# Changing an antibody Fv against a MaoC-like domain-containing protein

The target is a MaoC-like domain-containing protein: MTITYDSVSVGDALPPHTSAPISRHTLALYCGASGDHNPIHVDSDFARSSGMPDVFAHGMLSMAFLAQLLTKWVPQEQIRHWGVRFTSITPVQVKVQCTGKVIEKFEADGERRVRLEITAATDKGQQTLAGDAIVALP

The starting antibody Fv, numbered sequentially along each chain: VH: EVKLVESEGGLVQPGSSMKFSCTASGFPLIELSNAWVRQVPGKGLEWVANIEPGGGNSDYLDSLKSRFIISRDNAKNILYLQMSSLKSEDTATYYCARDDPDLGYAYWGQGTTLTVSS VL: DIVMTQSQKFMSTSVGDRVSVTCKASQNIGKYLAWYQQKPGQSPKALIYSASNRVSGVPDRFTGSGSGTDFTLTINNVQSEDLAYFCQQYRIQSSTFGGGTKLEIK

A model of the two together, with the target as the first chain:
Amino acid sequence: MTITYDSVSVGDALPPHTSAPISRHTLALYCGASGDHNPIHVDSDFARSSGMPDVFAHGMLSMAFLAQLLTKWVPQEQIRHWGVRFTSITPVQVKVQCTGKVIEKFEADGERRVRLEITAATDKGQQTLAGDAIVALP
Amino acid sequence: EVKLVESEGGLVQPGSSMKFSCTASGFPLIELSNAWVRQVPGKGLEWVANIEPGGGNSDYLDSLKSRFIISRDNAKNILYLQMSSLKSEDTATYYCARDDPDLGYAYWGQGTTLTVSS
Amino acid sequence: DIVMTQSQKFMSTSVGDRVSVTCKASQNIGKYLAWYQQKPGQSPKALIYSASNRVSGVPDRFTGSGSGTDFTLTINNVQSEDLAYFCQQYRIQSSTFGGGTKLEIK
């Protein structure tokens, strides 16, 4: 199903995306796959000695969930830019709730585009990522 | 009560190094993004660097990334700015700030002055 | 980088006046704009976040408006301690500030 420029209005929300709860098993697998071996994400004893109550997700893992919001909406090749400001940690065992909203429609480089405000938050209400994206729409 | 207190400033010669610390109380620094911002006398504010929640990544003003390092001691709850190869243009008041999710920089230290003079 | 422009560096005014300080972003930053007040010798104090929301404890004579690229801080009933005002975009990690607007109070 193709999302078109003319089918979208400023203020429209993207379909939301919510992760499964972030398990310790997921963090262990991501540690290996990503090459980010910081023990604070996988070793509860290390995390507690560093002043944290428990392990927490890698920042890039949280970004990956937010990226799924975009790729579920449009093909990856239509994403021209996206990025995030990291605002708080993502604790183990929370769900990451991702939302997006169209904030601008414009043309650039001979192409019709939308600007999105995208946000990740825990299922406890704490914002973890404040992001933006630019997507081309046919 | 959230509070940020920078270490004492100083007068140094060009080419020198200096390290500022910022002691935080009332919240764990690791839970939020933290920043250094500077202000040249009589001029505006300039973002210097930030460190993400959890301490995984740091980001810098492009012109400073080869000479400045932001870091954090989570156990002591202290944010640092290591500055090397100092130039007269680095003369400024330096502030540490907490970057709150909705509020931008809601909490600032009192500021500490670096003077780089030949 | 996102450039924040405050076109007026100085504004002459009197106690009791209403003034408008403007701020323009080089690209659409949505509502991710904050306003700060700075008194001589002091650190900045947050006034407005998310373009229009007052920080707790800030008097209602301070009003923020705008979104996207054009933003305004309106100060009603200017007082003797209203000195310098800065805007900040915090849309992206590399935050940037306007050059500031200083009120010269008669």
């Amino acid at each position: 199903m193709t999302i078109t420029y003319d089918s979208v209005s400023v203020g429209d929300a993207l379909p939301p995306h919510t992760s499964a709860p972030i398990s310790r098993h997921t963090l262990a697998l991501y540690c290996g796959a990503s090459g980010d071996h910081n023990p604070i994400h996988v070793d509860s004893d290390f995390a507690r000695s560093s002043g944290m109550p428990d392990v927490f997700a890698h920042g890039m893992l949280s970004m990956a969930f937010l990226a799924q919001l975009l790729t579920k909406w449009v093909p990856q090749e239509q994403i021209r830019h996206w990025g995030v400001r990291f605002t708080s940690i993502t604790p183990v065992q929370v769900k990451v709730q991702c939302t997006g909203k169209v904030i601008e429609k414009f043309e650039a480089d001979g192409e019709r585009r939308v600007r999105l405000e995208i946000t990740a938050a825990t299922d406890k209400g704490q914002q973890t990522l404040a992001g933006d994206a630019i997507v081309a729409l046919p | 009560e959230v509070k940020l207190v920078e270490s004492e400033g100083g007068l140094v010669q060009p080419g020198s190094s200096m390290k500022f610390s910022c002691t935080a109380s009332g919240f764990p620094l690791i839970e939020l993004s933290n920043a250094w911002v500077r202000q040249v006398p009589g001029k505006g504010l300039e973002w210097v660097a930030n460190i993400e929640p959890g301490g995984g990544n740091s980001d810098y003003l492009d012109s400073l990334k080869s000479r400045f390092i932001i870091s954090r001691d989570n156990a002591k709850n202290i944010l640092y700015l290591q500055m090397s190869s100092l130039k007269s243009e680095d003369t400024a008041t330096y502030y540490c700030a907490r970057d709150d999710p909705d509020l931008g920089y809601a909490y600032w230290g009192q500021g500490t002055t670096l003077t780089v003079s030949s | 980088d996102i450039v924040m422009t405050q076109s007026q560096k100085f504004m002459s005014t009197s106690v009791g006046d209403r003034v408008s300080v403007t701020c323009k972003a080089s690209q659409n930053i949505g509502k991710y704009l904050a306003w700060y007040q700075q008194k001589p010798g002091q650190s900045p104090k947050a006034l407005i976040y998310s373009a229009s929301n007052r920080v707790s404890g800030v008097p209602d004579r301070f009003t923020g408006s705008g979104s996207g690229t054009d933003f305004t801080l309106t100060i009603n009933n200017v007082q003797s301690e209203d000195l310098a005002y800065f805007c900040q975009q915090y849309r992206i990690q590399s935050s940037t500030f306007g050059g500031g607007t200083k009120l010269e109070i008669k």

All structures and binding effects here come from computation, and none has been measured.

1. With aspartate in place of light Asn28, is the binder predicted to attach better than the starting design? No, it attaches less well in the model, so the start remains the template, the best design so far. Asn28 rests against target Glu104, and aspartate puts a negative charge beside that acid. Repulsion is a plausible cause, although heavy Pro101 also loses a backbone hydrogen bond to target Arg85, while light Arg91 gains a salt bridge with target Glu117.

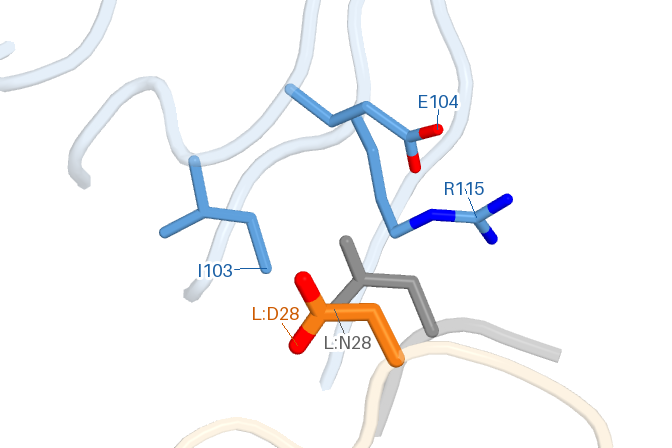
Aspartate (orange, new) in place of light Asn28 (gray, old), with target Ile103, Glu104 and Arg115 (blue). In every panel, a dashed line is a polar contact in that particular model; the text goes by what most predictions agree on, which may be fewer bonds.

2. True or false: with serine in place of heavy Pro53, predicted binding matches the template's. False; it is far weaker, and the change is dropped. Proline lies against target Phe86, Thr87 and Ser88. The mutant cannot be placed reliably on the target, so its contacts are unknown, but the compact, rigid ring may be what fits this stretch.

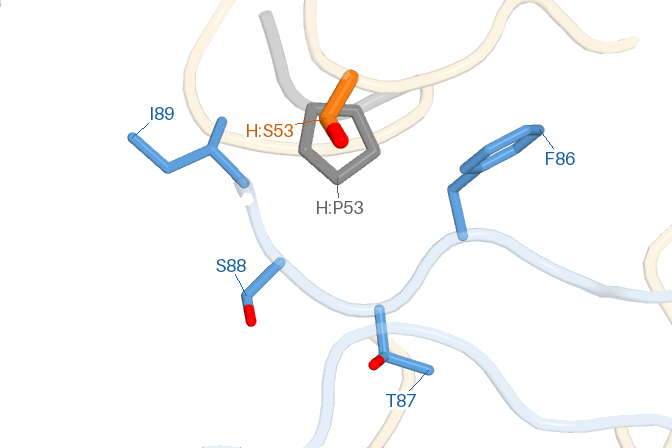
Serine in place of heavy Pro53, with target Phe86, Thr87, Ser88 and Ile89.

3. Is computed binding lower or higher with glutamate in place of light Tyr32? Neither; it is essentially the same, and the template stays. Tyrosine touches target Glu117 and Ala130 and hydrogen-bonds to Glu117, whereas glutamate only brings a like charge near that acid. Some hydrogen bonds elsewhere also go. Gains may offset these costs: light Arg91 pairs with target Glu117, and light Asn28 hydrogen-bonds to the backbone of target Ile103.

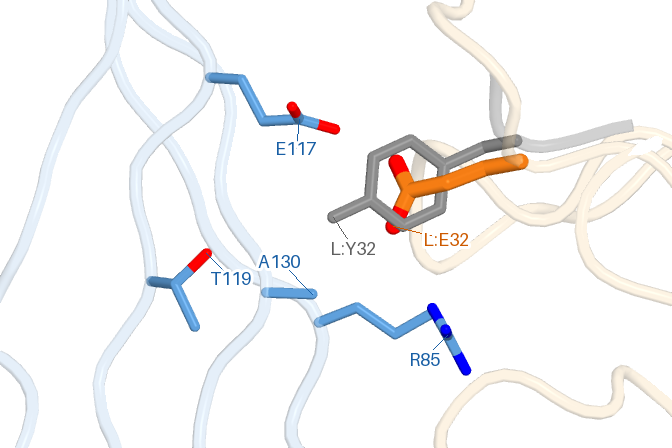
Glutamate in place of light Tyr32, with target Arg85, Glu117, Thr119 and Ala130.

4. Is alanine in place of heavy Ser33 enhancing, neutral or detrimental for predicted affinity? Enhancing, and this mutant becomes the template. Both side chains merely graze target Phe86 and Thr87, so the benefit is probably indirect. Heavy Glu31 now meets target Ile89 and their backbones hydrogen-bond, which may outweigh the hydrogen bonds lost to target Arg85, Phe86 and Gly131.

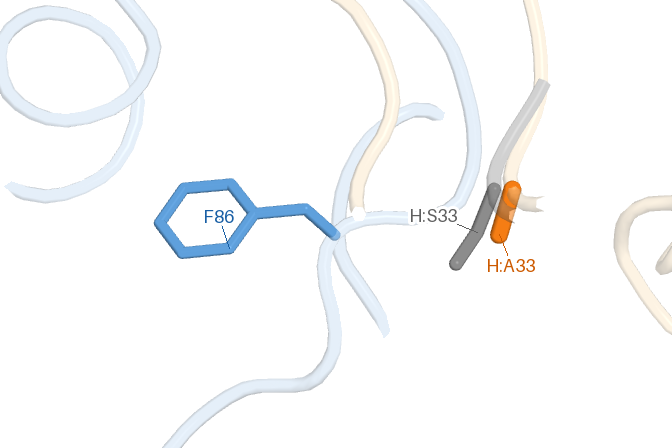
Alanine in place of heavy Ser33, with target Phe86.

5. How does a mutant with threonine in place of heavy Asn34 and arginine in place of light Tyr32 fare against the target? It is predicted to fare better, and both changes enter the template. Heavy position 34 has no lasting target contact before or after. Arginine keeps tyrosine's contacts with target Glu117 and Ala130, adding a salt bridge to Glu117 and hydrogen bonds to the target backbone at Ile118 and Gly131. A long, positive side chain suits such partners, but this mutant alone cannot separate the two changes.

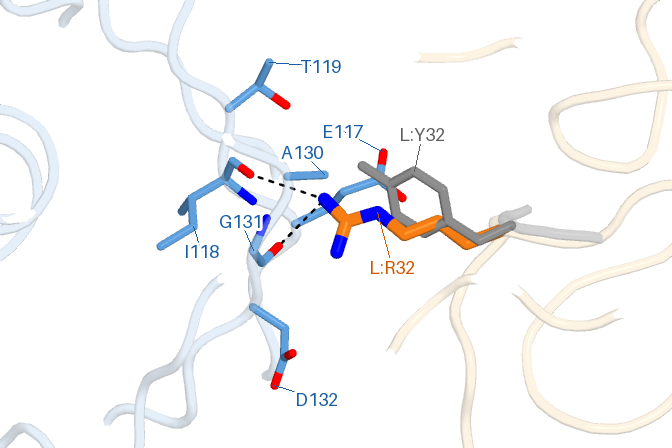
Arginine in place of light Tyr32, with target Glu117, Ile118, Ala130, Gly131 and Asp132.

6. Does glycine in place of heavy Pro101 make the modelled binder attach better? No, it is expected to attach about as before, and proline stays. Its ring leans on target Thr87 and Gln127, which glycine hardly reaches, and in the mutant light Arg32 loses its salt bridge with target Glu117. New hydrogen bonds may compensate, linking heavy Ala33 to target Thr87, heavy Asp102 to target Gln127, and light Lys31 to target Glu117.

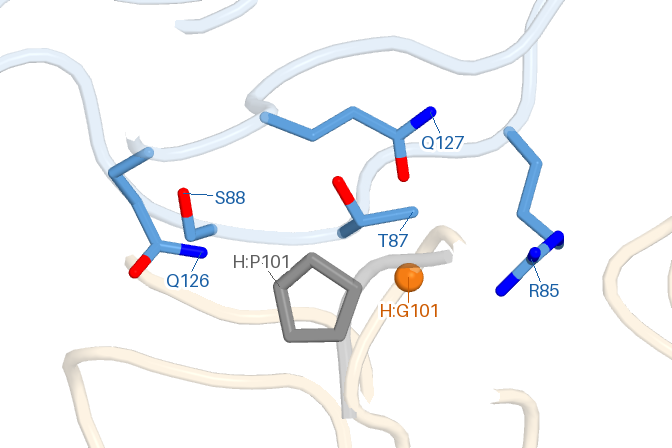
Glycine in place of heavy Pro101, with target Arg85, Thr87 and Gln127.

7. True or false: on the present template, serine in place of heavy Pro53 alters predicted binding. True; it falls sharply, and proline is kept. Serine hydrogen-bonds to the target backbone at Phe86 and Ser88, but of proline's close packing with target Phe86, Thr87 and Ser88, only that with Ser88 survives. Light Asn28 and Tyr90 also lose packing against target Arg115 and Arg85, respectively. Added hydrogen bonds apparently cannot replace the ring's fit.

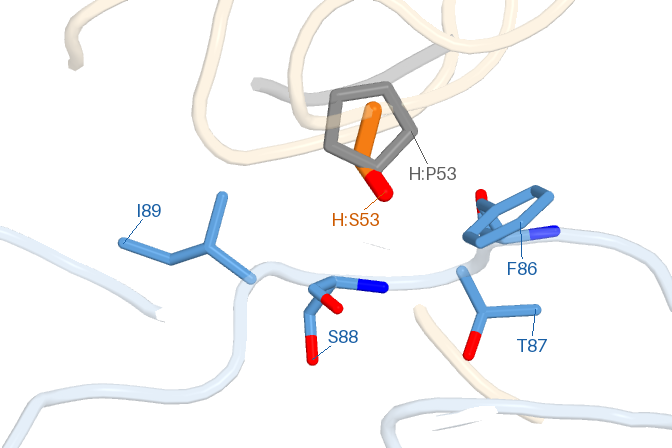
Serine in place of heavy Pro53, beside target Phe86 through Ile89.

8. With leucine in place of heavy Pro53, is predicted binding lower or higher? Much lower, so the template stands. Leucine retains contact with target Phe86, Thr87 and Ser88 and extends to Ile89, but the binder shifts. Heavy Glu31 loses target Met52 and Ile89, including the backbone hydrogen bond. Being hydrophobic seems insufficient here, perhaps because extra bulk displaces neighboring contacts.

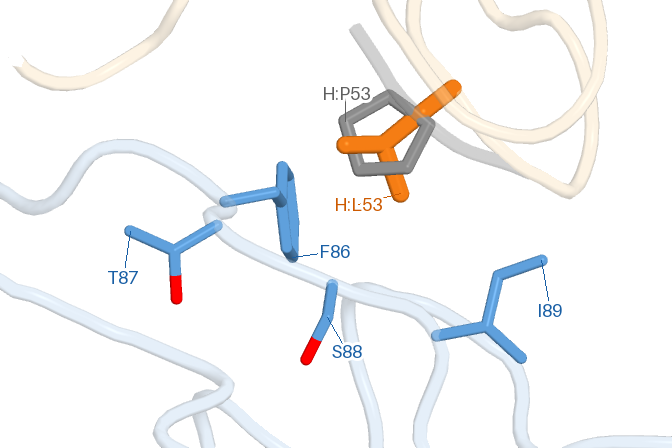
Leucine in place of heavy Pro53, with target Phe86 through Ile89.

9. How would you classify threonine in place of heavy Asp102 for computed affinity: enhancing, neutral or detrimental? Neutral, and the change is not kept. Aspartate only brushes target Gln127, while the uncharged, branched threonine settles against it. That closer contact appears to be worth little.

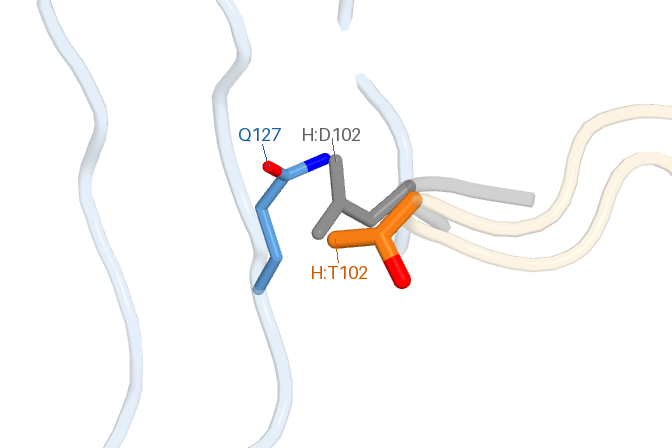
Threonine in place of heavy Asp102, with target Gln127.

10. How does the mutant with asparagine in place of heavy Pro53 compare with the template? It is predicted to fare far worse and is set aside. No trustworthy arrangement of the complex emerges, so new contacts cannot explain the result. Polar asparagine presumably supplies neither proline's backbone restraint nor its fit against target Phe86, Thr87 and Ser88.

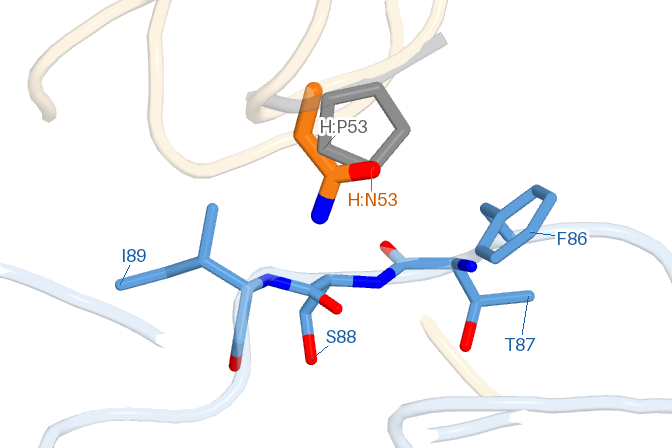
Asparagine in place of heavy Pro53, laid onto the earlier design's pose, with target Phe86 through Ile89.

11. With glycine in place of heavy Pro101 and tyrosine in place of light Arg32, is the binder expected to attach better? No, it attaches less well in the model, and neither change is kept. Glycine again loosens contact with target Thr87 and Gln127, while heavy Asp102 hydrogen-bonds to the latter. Tyrosine touches target Glu117 and Ala130 but lacks arginine's salt bridge and hydrogen bonds to the target backbone. Since glycine alone is neutral in mutant 6, losing arginine is the likely cause.

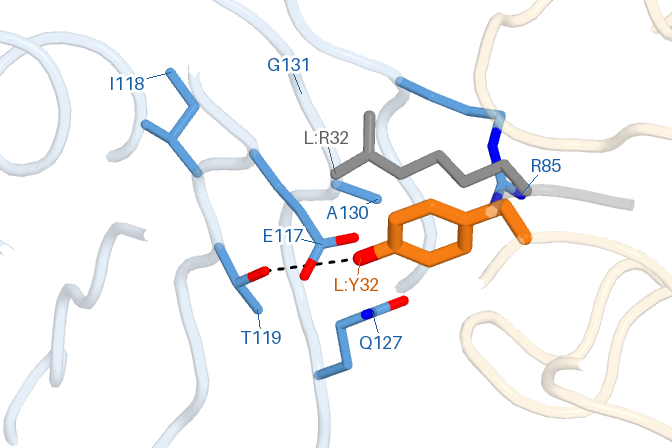
Tyrosine in place of light Arg32, with target Glu117, Ile118, Ala130 and Gly131.

12. True or false: with leucine in place of heavy Glu31 and tyrosine in place of heavy Pro101, computed binding equals the template's. False; it is far weaker, and both changes are dropped. The binder sits in a different orientation. Heavy position 31 trades target Met52 and Ile89 for Asn38, Pro39 and Phe46, its backbone hydrogen bond moving from Ile89 to Asn38. Heavy position 101 trades target Thr87 and Gln127 for Phe56 and Ile89. Both new side chains find hydrophobic partners, apparently at the expense of a better overall fit, but neither can be blamed alone.

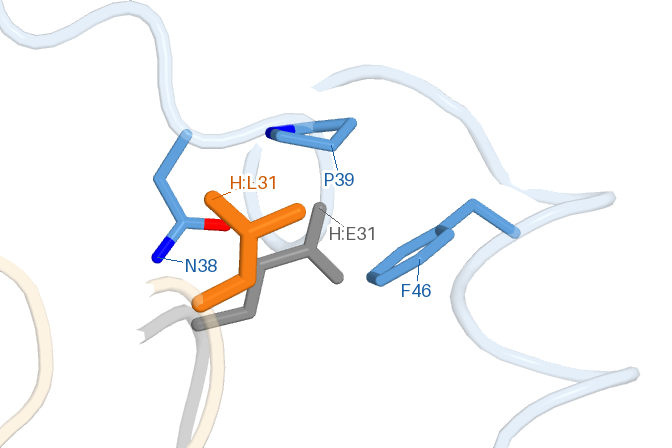
Leucine in place of heavy Glu31, the old binder laid onto the new pose, with target Asn38, Pro39 and Phe46.

13. Does methionine in place of heavy Pro53 lower or raise predicted binding? It lowers it, and the template is unchanged. Like leucine, methionine adds target Ile89 to proline's partners, moves the binder and costs heavy Glu31 its hold on target Met52 and Ile89. The penalty is milder than leucine's, possibly because methionine is more flexible, or because heavy Gly55 and light Arg91 gain hydrogen bonds to target Asn38 and His81, respectively.

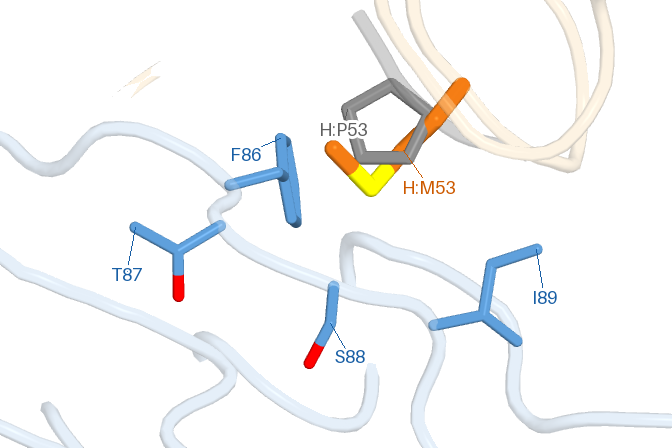
Methionine in place of heavy Pro53, with target Phe86 through Ile89.

14. For modelled affinity, is leucine in place of light Gly30 enhancing, neutral or detrimental? Enhancing, and the mutant becomes the template. Glycine scarcely reaches target Ile103, whereas leucine nestles against target Ile103, Glu117 and Asp132, probably filling unused space. Light Arg32 gains a salt bridge with target Asp132, while giving up its packing against target Glu117 and its hydrogen bond to target Ile118. Heavy Asn74, in the framework, now touches target Ser50.

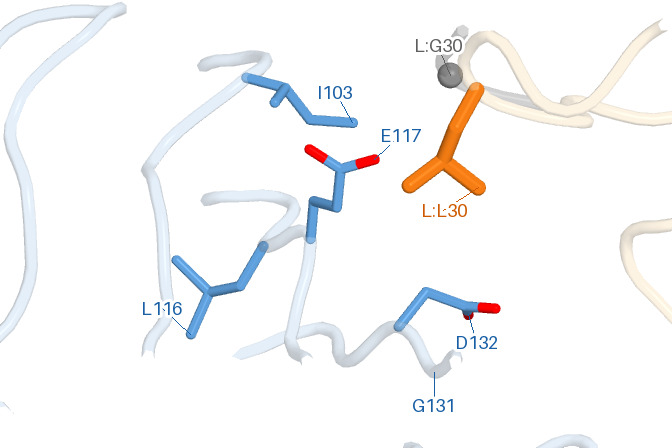
Leucine in place of light Gly30, with target Ile103, Glu117 and Asp132.

15. How does this template fare with glycine in place of heavy Pro101? It is predicted to fare about equally, so proline remains. The ring's contacts with target Thr87 and Gln127 give way to a backbone hydrogen bond to target Arg85, and light Arg32 loses its salt bridge with target Asp132. Gains and losses seem to cancel.

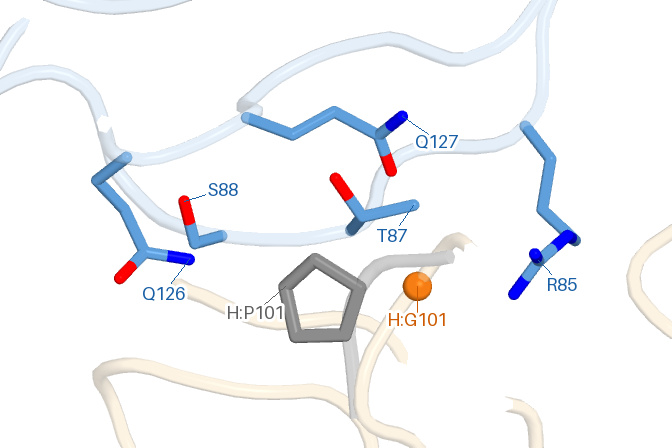
Glycine in place of heavy Pro101, near target Arg85, Thr87 and Gln127.

The best design overall is mutant 14, predicted to bind far better than the start, with a confidently modelled interface. It carries heavy Ala33 and Thr34 and light Leu30 and Arg32: VH: EVKLVESEGGLVQPGSSMKFSCTASGFPLIELATAWVRQVPGKGLEWVANIEPGGGNSDYLDSLKSRFIISRDNAKNILYLQMSSLKSEDTATYYCARDDPDLGYAYWGQGTTLTVSS VL: DIVMTQSQKFMSTSVGDRVSVTCKASQNILKRLAWYQQKPGQSPKALIYSASNRVSGVPDRFTGSGSGTDFTLTINNVQSEDLAYFCQQYRIQSSTFGGGTKLEIK

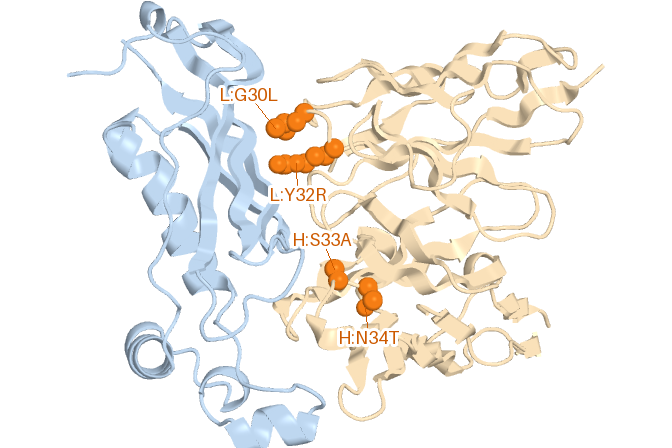
The final complex, with the target pale blue, the binder pale orange and side chains that differ from the start as orange spheres.

On the light chain, the predictions favor arginine at position 32, pairing with target Glu117 and Asp132 and hydrogen-bonding to the target backbone at Gly131, and a hydrophobic leucine at position 30 against target Ile103. On the heavy chain, they favor proline at 53 against target Phe86 through Ser88, and alanine over serine at 33, which accompanies the backbone pairing of heavy Glu31 with target Ile89.

Other contacts support the modelled interface but are untested by changes: hydrophobic heavy Ile30 against target Met52 and Phe56, acidic heavy Asp99 and aromatic light Tyr90 at target Arg85, and basic light Arg91 at target Asp132. Glycine at heavy 101 and threonine at heavy 102 are tolerated without gain.

The predictions disfavor an acid at light 28, every polar or bulky replacement tried for heavy Pro53, and leucine at heavy 31 combined with tyrosine at heavy 101. Each mutant that repositions the binder fares worse in the models, despite the new contacts it makes.